# Side-chain changes in a minibinder against an IS200-like transposase domain

A tryptophan in a loop near the target's C terminus is the landmark of this site, beside a helical surface of hydrophobic residues bordered by charges. The target is a bacterial transposase IS200-like domain-containing protein, and the starting design was a helical minibinder of 71 residues. All structures and binding effects described here were computed, and none was tested by experiment.

Target sequence: MEPGTFYHIYNRGNNRERIFRSDENYRYFLRKYKSYLAPFVDTYACCLQPTHFHFCLRVKDDISTERISNLTPVEKAFRDFFISYAKSINKQYGRTGSLFQYKFKRKPADDLVYRMRLVVYIHANPVRAGLCSQLADWTFSSYPAFFSKAETAVQRDAVLDWFGGLEDFVTFHEEYLDWEPSSKW

Starting binder: MSRDDQRAFFFAFLKFYFKKDPKLLEEFQDFIKSFDDDDDDDDEFMEKLVRFIKSRGGKEIAELVKKLWNR

Computed backbone of the complex, before any changes:
């Protein structure tokens, strides 16, 4: 993972298993994410769902690319984060084995229009999955943070600038949802 | 990202891109309705969309759409 580069980061539970079984599991995952990754990344959008998660993030400019055991520092931080979360879930629920699929997915997202697509996709996922009826109703996505002045790790101003402001941001998301897909994730 | 998610995005993005030209936006909204009654596959969808964009002088945006479709 390269410094200054935007990424779509995502993974899923093995055998369609839930990664999150309670509201506290979501909050714990986010606390661990902050603890391990905040030194290395800026976060632009996220969504946590029962069986998978998505992030839009940027690796900070001053991060070392020196590899130790074939991992950059940011890649090691992600690995350590997933191991830490999975260990806690295994202990809490008496499970064994790997919680996550073997490798988390990481796709470069440096093109502006691609990032806009990624943001609306991430925020729309819970609605399209039937977990909620409106974008702002899913507590475990970044979408509600754009309508709050509360402190957040989400880079709200940068994302809003990509869309041309809050009004256009909202309109774009609503237009995206108005189209009914014939196939589903 | 599903094919339907990609279609939804391009419709939203191009509406956003065309918003300062009310005549073109109306033409595009009518064009979108042509997909409601069609059983076009993904190649036919992309060909129709690119043709619409290029016929209105949008060569650069048509190439961007094609690139994003493959990602």
């Amino acid at each position: 993972m390269e410094p200054g580069t935007f990424y779509h980061i995502y993974n899923r539970g093995n055998n369609r298993e839930r990664i999150f079984r309670s509201d506290e599991n979501y909050r714990y995952f986010l606390r661990k994410y902050k603890s391990y990754l905040a030194p290395f990344v800026d976060t632009y959008a996220c969504c946590l769902q029962p069986t998978h998660f998505h992030f839009c993030l940027r690796v900070k400019d001053d991060i070392s690319t020196e590899r130790i055991s074939n991992l950059t520092p940011v890649e090691k931080a992600f690995r350590d984060f997933f191991i830490s979360y999975a260990k806690s879930i295994n202990k809490q629920y008496g499970r064994t084995g790997s919680l996550f699929q073997y490798k988390f997915k990481r796709k470069p997202a440096d093109d502006l229009v691609y990032r806009m697509r990624l943001v609306v996709y991430i925020h729309a996922n819970p609605v399209r999955a039937g977990l909620c009826s409106q974008l702002a109703d899913w507590t475990f996505s970044s979408y509600p943070a754009f309508f709050s002045k509360a402190e957040t790790a989400v880079q709200r101003d940068a994302v809003l600038d990509w869309f041309g402001g809050l009004e256009d941001f909202v309109t774009f998301h609503e237009e995206y949802l108005d189209w009914e897909p014939s196939s589903k994730w | 990202m599903s094919r339907d998610d990609q279609r939804a995005f391009f419709f939203a993005f191009l509406k956003f891109y065309f918003k300062k030209d009310p005549k073109l936006l109306e033409e595009f909204q009518d064009f979108i309705k042509s997909f409601d009654d069609d059983d076009d596959d993904d190649d036919e969808f992309m060909e129709k969309l690119v043709r619409f964009i290029k016929s209105r002088g949008g060569k650069e945006i048509a190439e961007l759409v094609k690139k994003l479709w493959n990602r």

Residues numbered above 100 belong to the target, and the rest to the binder. The binder's first helix lay across target Val113, Arg117, Phe172, Tyr176 and the landmark Trp179, while its fourth met Val113 and Tyr114. Each mutant was built on and compared with the reference, the best design up to that point.

## Asp5Glu + Phe35Ile + Leu68Thr

The Asp5Glu + Phe35Ile + Leu68Thr mutant showed better predicted binding and became the reference. In helix 1, the longer Glu5 kept the salt bridge to target Arg128 and leaned on that residue instead of Tyr121. In helix 4, Thr68 retained leucine's contacts with Val113 and Tyr114 and its backbone hydrogen bond to Arg117, and also packed against that arginine. Position 35 had no lasting target contact either way.

Elsewhere, binder Gln6 gained a hydrogen bond to Arg117, Phe13 reached Met116, and Arg71 paired with Asp111. No single change could be credited.

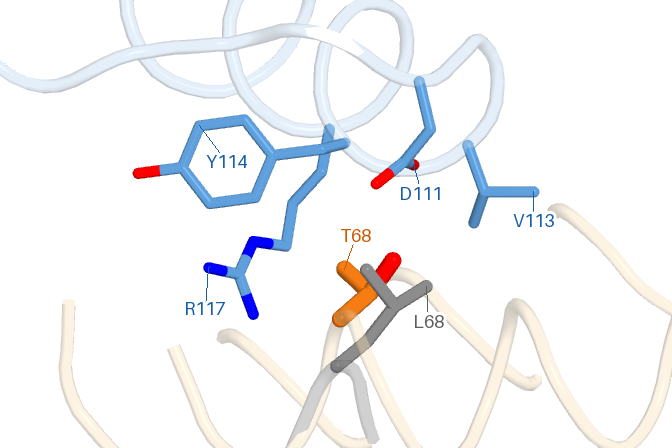
Leu68Thr beside target Asp111, Val113, Tyr114 and Arg117, with the old side chain gray, the new one orange and target residues blue. The close-ups each come from a single predicted structure, whose polar contacts are dashed; the description keeps to bonds found in a majority of the models.

## Met1Val + Phe9Trp + Phe13Leu + Thr68Lys

With Met1Val + Phe9Trp + Phe13Leu + Thr68Lys, the binder was predicted to bind far less strongly, and the mutant was dropped. It had no reliable placement on the target. In the reference, Met1 covered Arg117, Tyr121 and Tyr176, while Phe9 and Phe13 shared the hydrophobic patch of Val113, Met116 and Phe172. Tryptophan may have crowded that patch, leucine may have underfilled it, or Lys68 may have been repelled by Arg117.

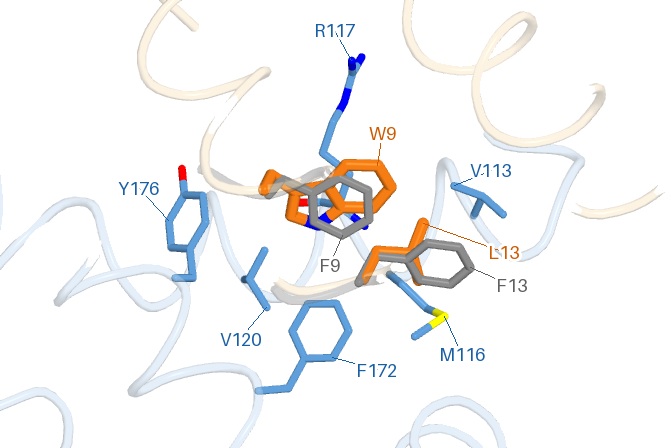
Phe9Trp and Phe13Leu laid onto the earlier design's pose, among target Val113, Met116, Arg117, Val120, Phe172 and Tyr176.

## Arg7Phe + Phe10Tyr + Ala12Arg + Arg71Glu

For Arg7Phe + Phe10Tyr + Ala12Arg + Arg71Glu, the model expected binding to fall sharply, so the reference stayed. The mutant's position on the target was uncertain. Binder Arg7 had rested on Trp179, and Phe10 had only grazed Val113. The other changes looked more disruptive, though neither was tried alone. Ala12 sat against Phe172, Glu175 and Tyr176, probably with little room for arginine, and Glu71 replaced a positive partner of Asp110 and Asp111 with another acid.

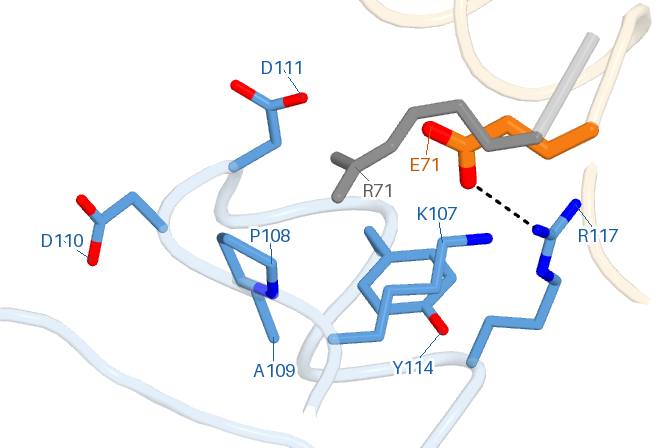
Arg71Glu near target Pro108, Asp110, Asp111 and Tyr114.

## Glu5Thr

Glu5Thr gave a predicted loss of affinity and was not kept. Threonine touched target Tyr176 but gave up the packing and salt bridge with Arg128, and binder Met1 lost contact with Tyr176. Both aspartate and glutamate had paired with Arg128, suggesting that a short, neutral side chain could not replace the charge.

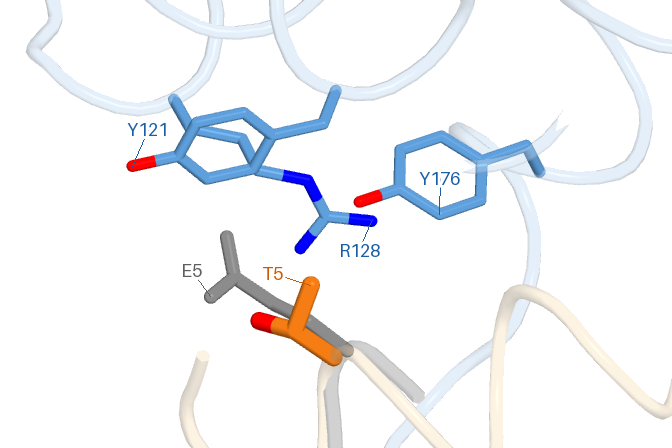
Glu5Thr with target Tyr121, Arg128 and Tyr176.

## Phe16Trp

The Phe16Trp mutant showed better computed binding and was carried forward. Late in helix 1, phenylalanine had packed against target Phe163, Asp168 and Phe172. Tryptophan kept these, reached Met116 and hydrogen-bonded to the Phe163 backbone. Its larger ring and NH donor, which phenylalanine lacks, plausibly both helped. Binder Gln29 also met Trp185.

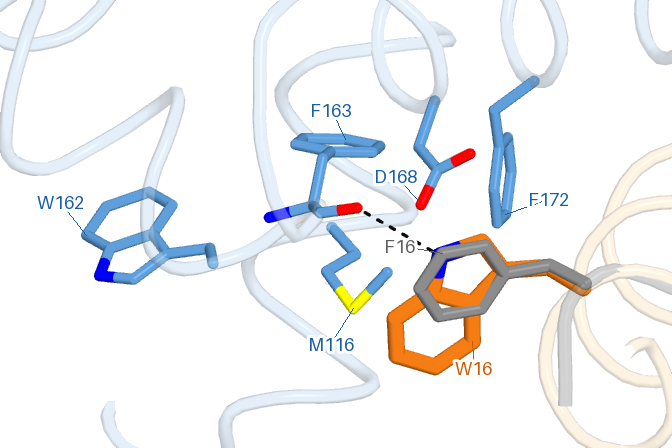
Phe16Trp among target Met116, Trp162, Phe163, Asp168 and Phe172.

## Phe9Ile

With Phe9Ile, the binder was expected to bind less strongly, and Phe9 was retained. This helix 1 ring had spanned target Val113, Met116, Arg117, Phe172 and Tyr176. Isoleucine kept Arg117 and Tyr176 but traded the others for Val120 and Tyr121. Binder Met1 and Glu5 also lost packing, and new hydrogen bonds from Trp16 to Thr171 and the Asp168 backbone evidently did not compensate. The smaller, branched side chain probably could not bridge the hydrophobic patch.

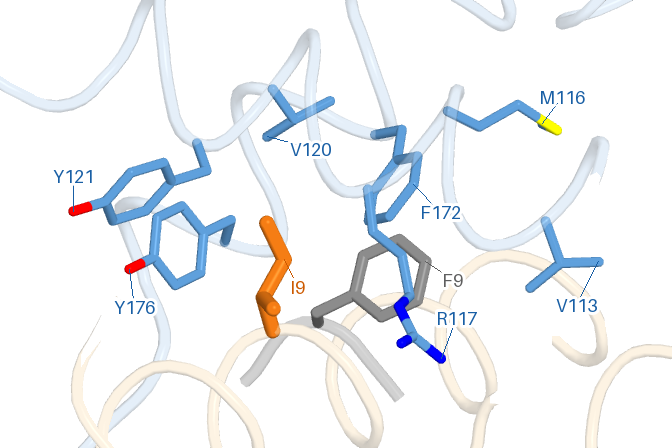
Phe9Ile among target Val113, Met116, Arg117, Val120, Tyr121, Phe172 and Tyr176.

## Lys20His

For Lys20His, the model expected binding to rise, and this mutant became the reference. Neither residue at this loop position held a steady target contact. Binder Asp36 gained a backbone hydrogen bond to Ser182, while Lys15, Gln29 and Ile32 came away from Trp185. These indirect shifts did not clearly explain the gain.

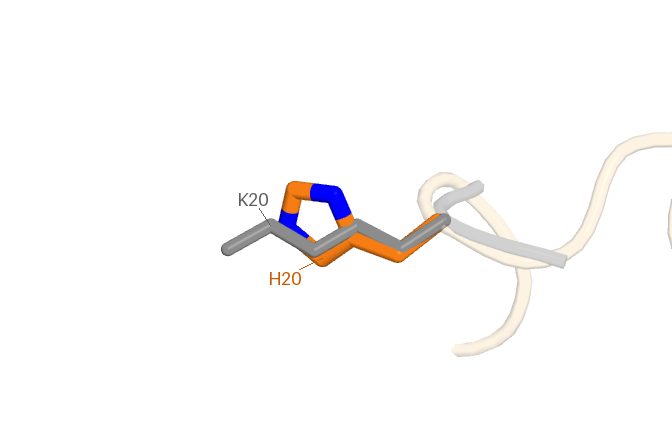
Lys20His, with no target residue close enough to be drawn.

## Arg7Gln

Arg7Gln brought a predicted drop in affinity and was set aside. Both side chains packed against target Trp179 from helix 1, but the backbone hydrogen bond between binder Asp36 and Ser182 disappeared. Arginine's positive charge may have suited the aromatic ring better than a neutral amide did, although the contacts did not establish that.

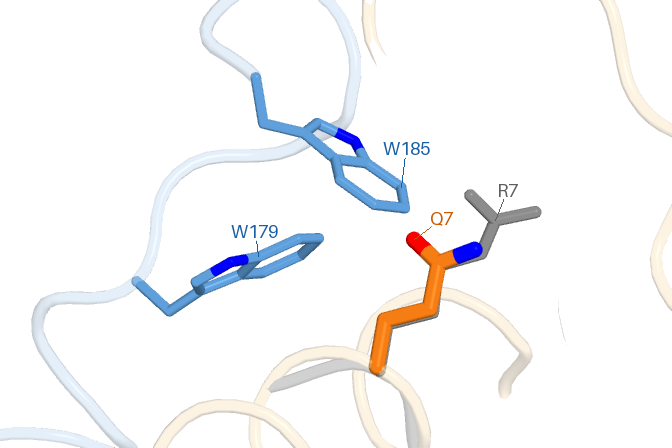
Arg7Gln with target Trp179 and Trp185.

## Ala12Ile + Lys15Arg + Trp16Leu + Lys19His

The Ala12Ile + Lys15Arg + Trp16Leu + Lys19His mutant showed far poorer predicted binding and was discarded. No dependable complex emerged. Isoleucine added bulk at the close-set position 12, and leucine removed Trp16's ring and hydrogen bond. Arg15 could in principle have preserved the salt bridge to target Glu175, whereas a mostly neutral His19 was a poor substitute for lysine opposite Asp168. The individual effects could not be separated.

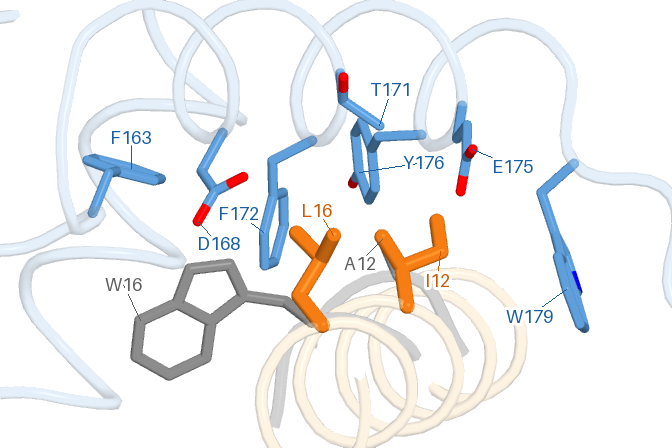
Ala12Ile and Trp16Leu near target Phe163, Asp168, Phe172, Glu175 and Tyr176.

## Trp16Phe

With the reversion Trp16Phe, the binder was predicted to bind less strongly, so tryptophan stayed. Phenylalanine touched the same target residues, Met116 included, but lost the hydrogen bond to the Phe163 backbone. That pointed to the ring NH as a likely source of tryptophan's advantage.

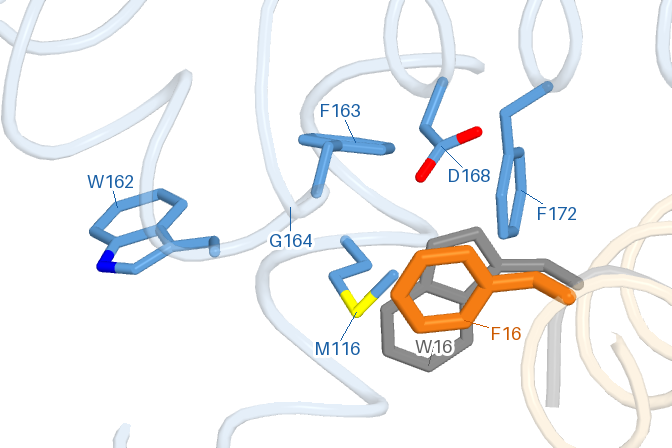
Trp16Phe among target Met116, Phe163, Gly164, Asp168 and Phe172.

## Asp36Arg

For Asp36Arg, the model expected binding to hold about level, and the reference was unchanged. In helix 2, aspartate had made a hydrogen bond to target Trp179 and a backbone one to Ser182. Arginine only brushed these residues and Glu180, suggesting that those bonds contributed little on balance.

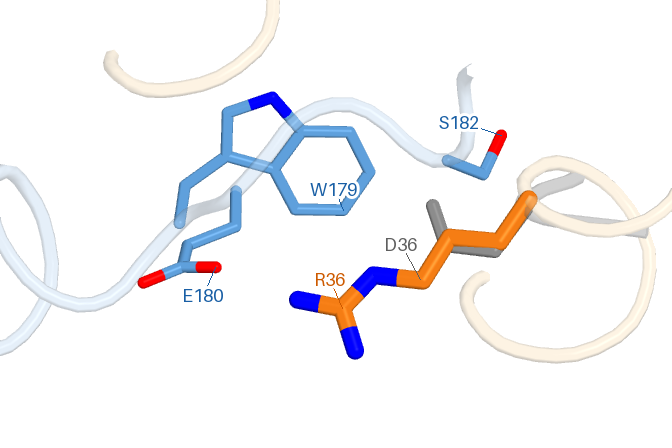
Asp36Arg beside target Trp179, Glu180 and Ser182.

## Ile32Val + Asp36Arg + Lys66Gln

Ile32Val + Asp36Arg + Lys66Gln left predicted affinity near parity and was not adopted. Val32 in helix 2 packed against target Trp179, which isoleucine had only skimmed, and Arg36 exchanged aspartate's hydrogen bonds for packing on the same ring. Binder Arg7 lost Trp179, while Lys15 gained packing with Glu175, so gains and losses may have cancelled. Position 66 remained without a steady contact.

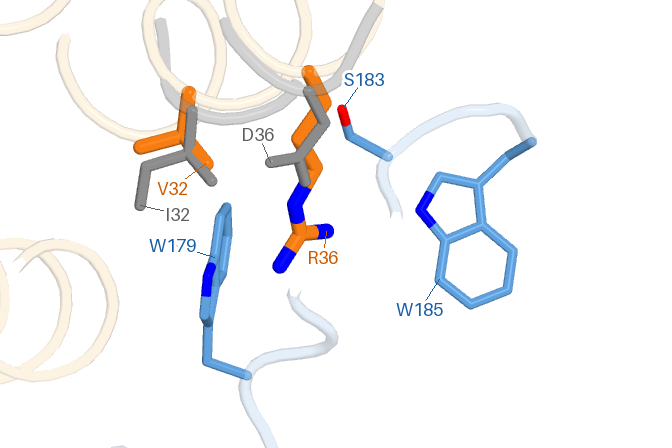
Asp36Arg and Ile32Val near target Trp179, Ser183 and Trp185.

## Leu64Ile

The Leu64Ile mutant showed better modeled binding and became the reference. Both isomers packed against target Val113 from helix 4, and a salt bridge between binder Lys67 and Asp111 was lost. Isoleucine's branching may have fitted the valine better, but the contacts alone did not account for the gain.

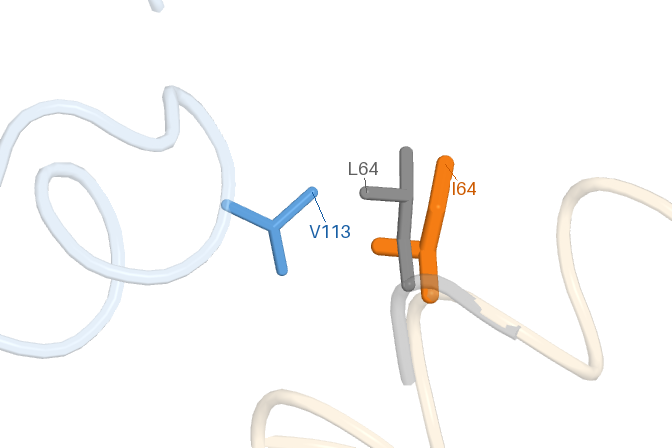
Leu64Ile against target Val113.

## Trp69Gln

With Trp69Gln, the binder was predicted to bind far less strongly, and the change was rejected. Both residues had only a marginal contact with target Arg117. Binder Asp36 lost its hydrogen bond to Trp179 and Asp4 gained packing there, which hardly explained so large a loss. This helix 4 tryptophan may instead have supported the binder's own fold.

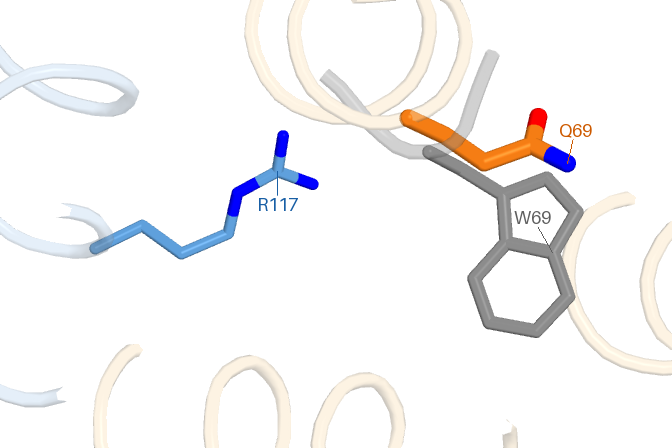
Trp69Gln near target Arg117.

## Phe11Ile + Ile32Val + Asp36Arg + Asp40Pro

For Phe11Ile + Ile32Val + Asp36Arg + Asp40Pro, the model expected binding to rise, and all four changes were kept. Ile11 in helix 1 maintained phenylalanine's contact with target Trp179, and Val32 and Arg36 joined it as Arg7 withdrew. Arg36 gave up aspartate's hydrogen bonds but made one to the Glu180 backbone. Loop position 40 had no steady contact before or after. Val32 and Arg36 had brought no gain in an earlier combination, so the benefit may have depended on their new context.

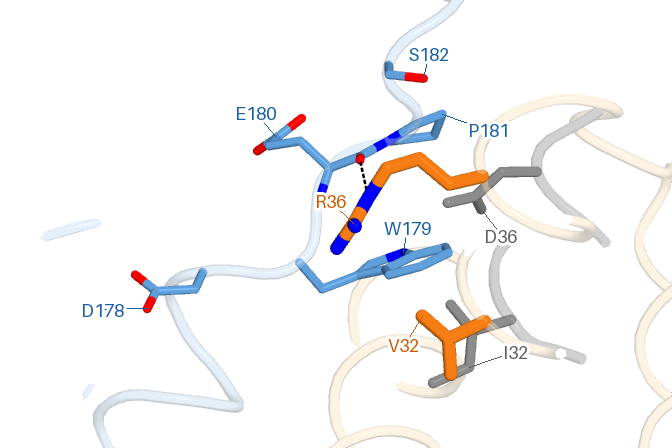
Asp36Arg and Ile32Val near target Asp178, Trp179, Glu180, Pro181 and Ser182.

## The resulting design

That mutant was the best overall, with a confidently modeled interface and far better predicted binding than the start. It carried Asp5Glu + Phe11Ile + Phe16Trp + Lys20His + Ile32Val + Phe35Ile + Asp36Arg + Asp40Pro + Leu64Ile + Thr68 in place of Leu68.

Final binder: MSRDEQRAFFIAFLKWYFKHDPKLLEEFQDFVKSIRDDDPDDDEFMEKLVRFIKSRGGKEIAEIVKKTWNR

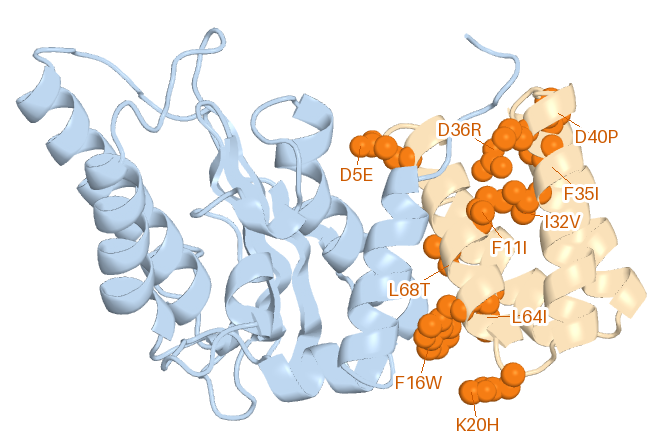
The final complex, with the target pale blue, the binder pale orange and side chains that differ from the start as orange spheres.

## What the predictions favored

The predictions favored an aromatic face on helix 1: Phe9 and Phe13 over target Val113, Met116 and Phe172, and Trp16 donating a hydrogen bond to the Phe163 backbone. Single changes supported positions 9 and 16 directly. Small Ala8 and Ala12 lay against Tyr176, and Ile11, Val32 and Arg36 gathered around Trp179. From helix 4, Ile64 and Thr68 covered Val113.

Around the rim, the favored designs carried complementary charges: Lys15 for Glu175, Lys19 for Asp168 and Arg71 for Asp111. An acid was preferred at position 5 near Arg128, although the final model showed only packing there.

The single changes to avoid were isoleucine at 9, phenylalanine at 16, threonine at 5, glutamine at 7 in the design tested, and especially glutamine for Trp69, despite its slight contact. Bulk at 12, tryptophan at 9, lysine at 68 and an acid at 71 were also suspect, but appeared only in combinations predicted to bind far worse.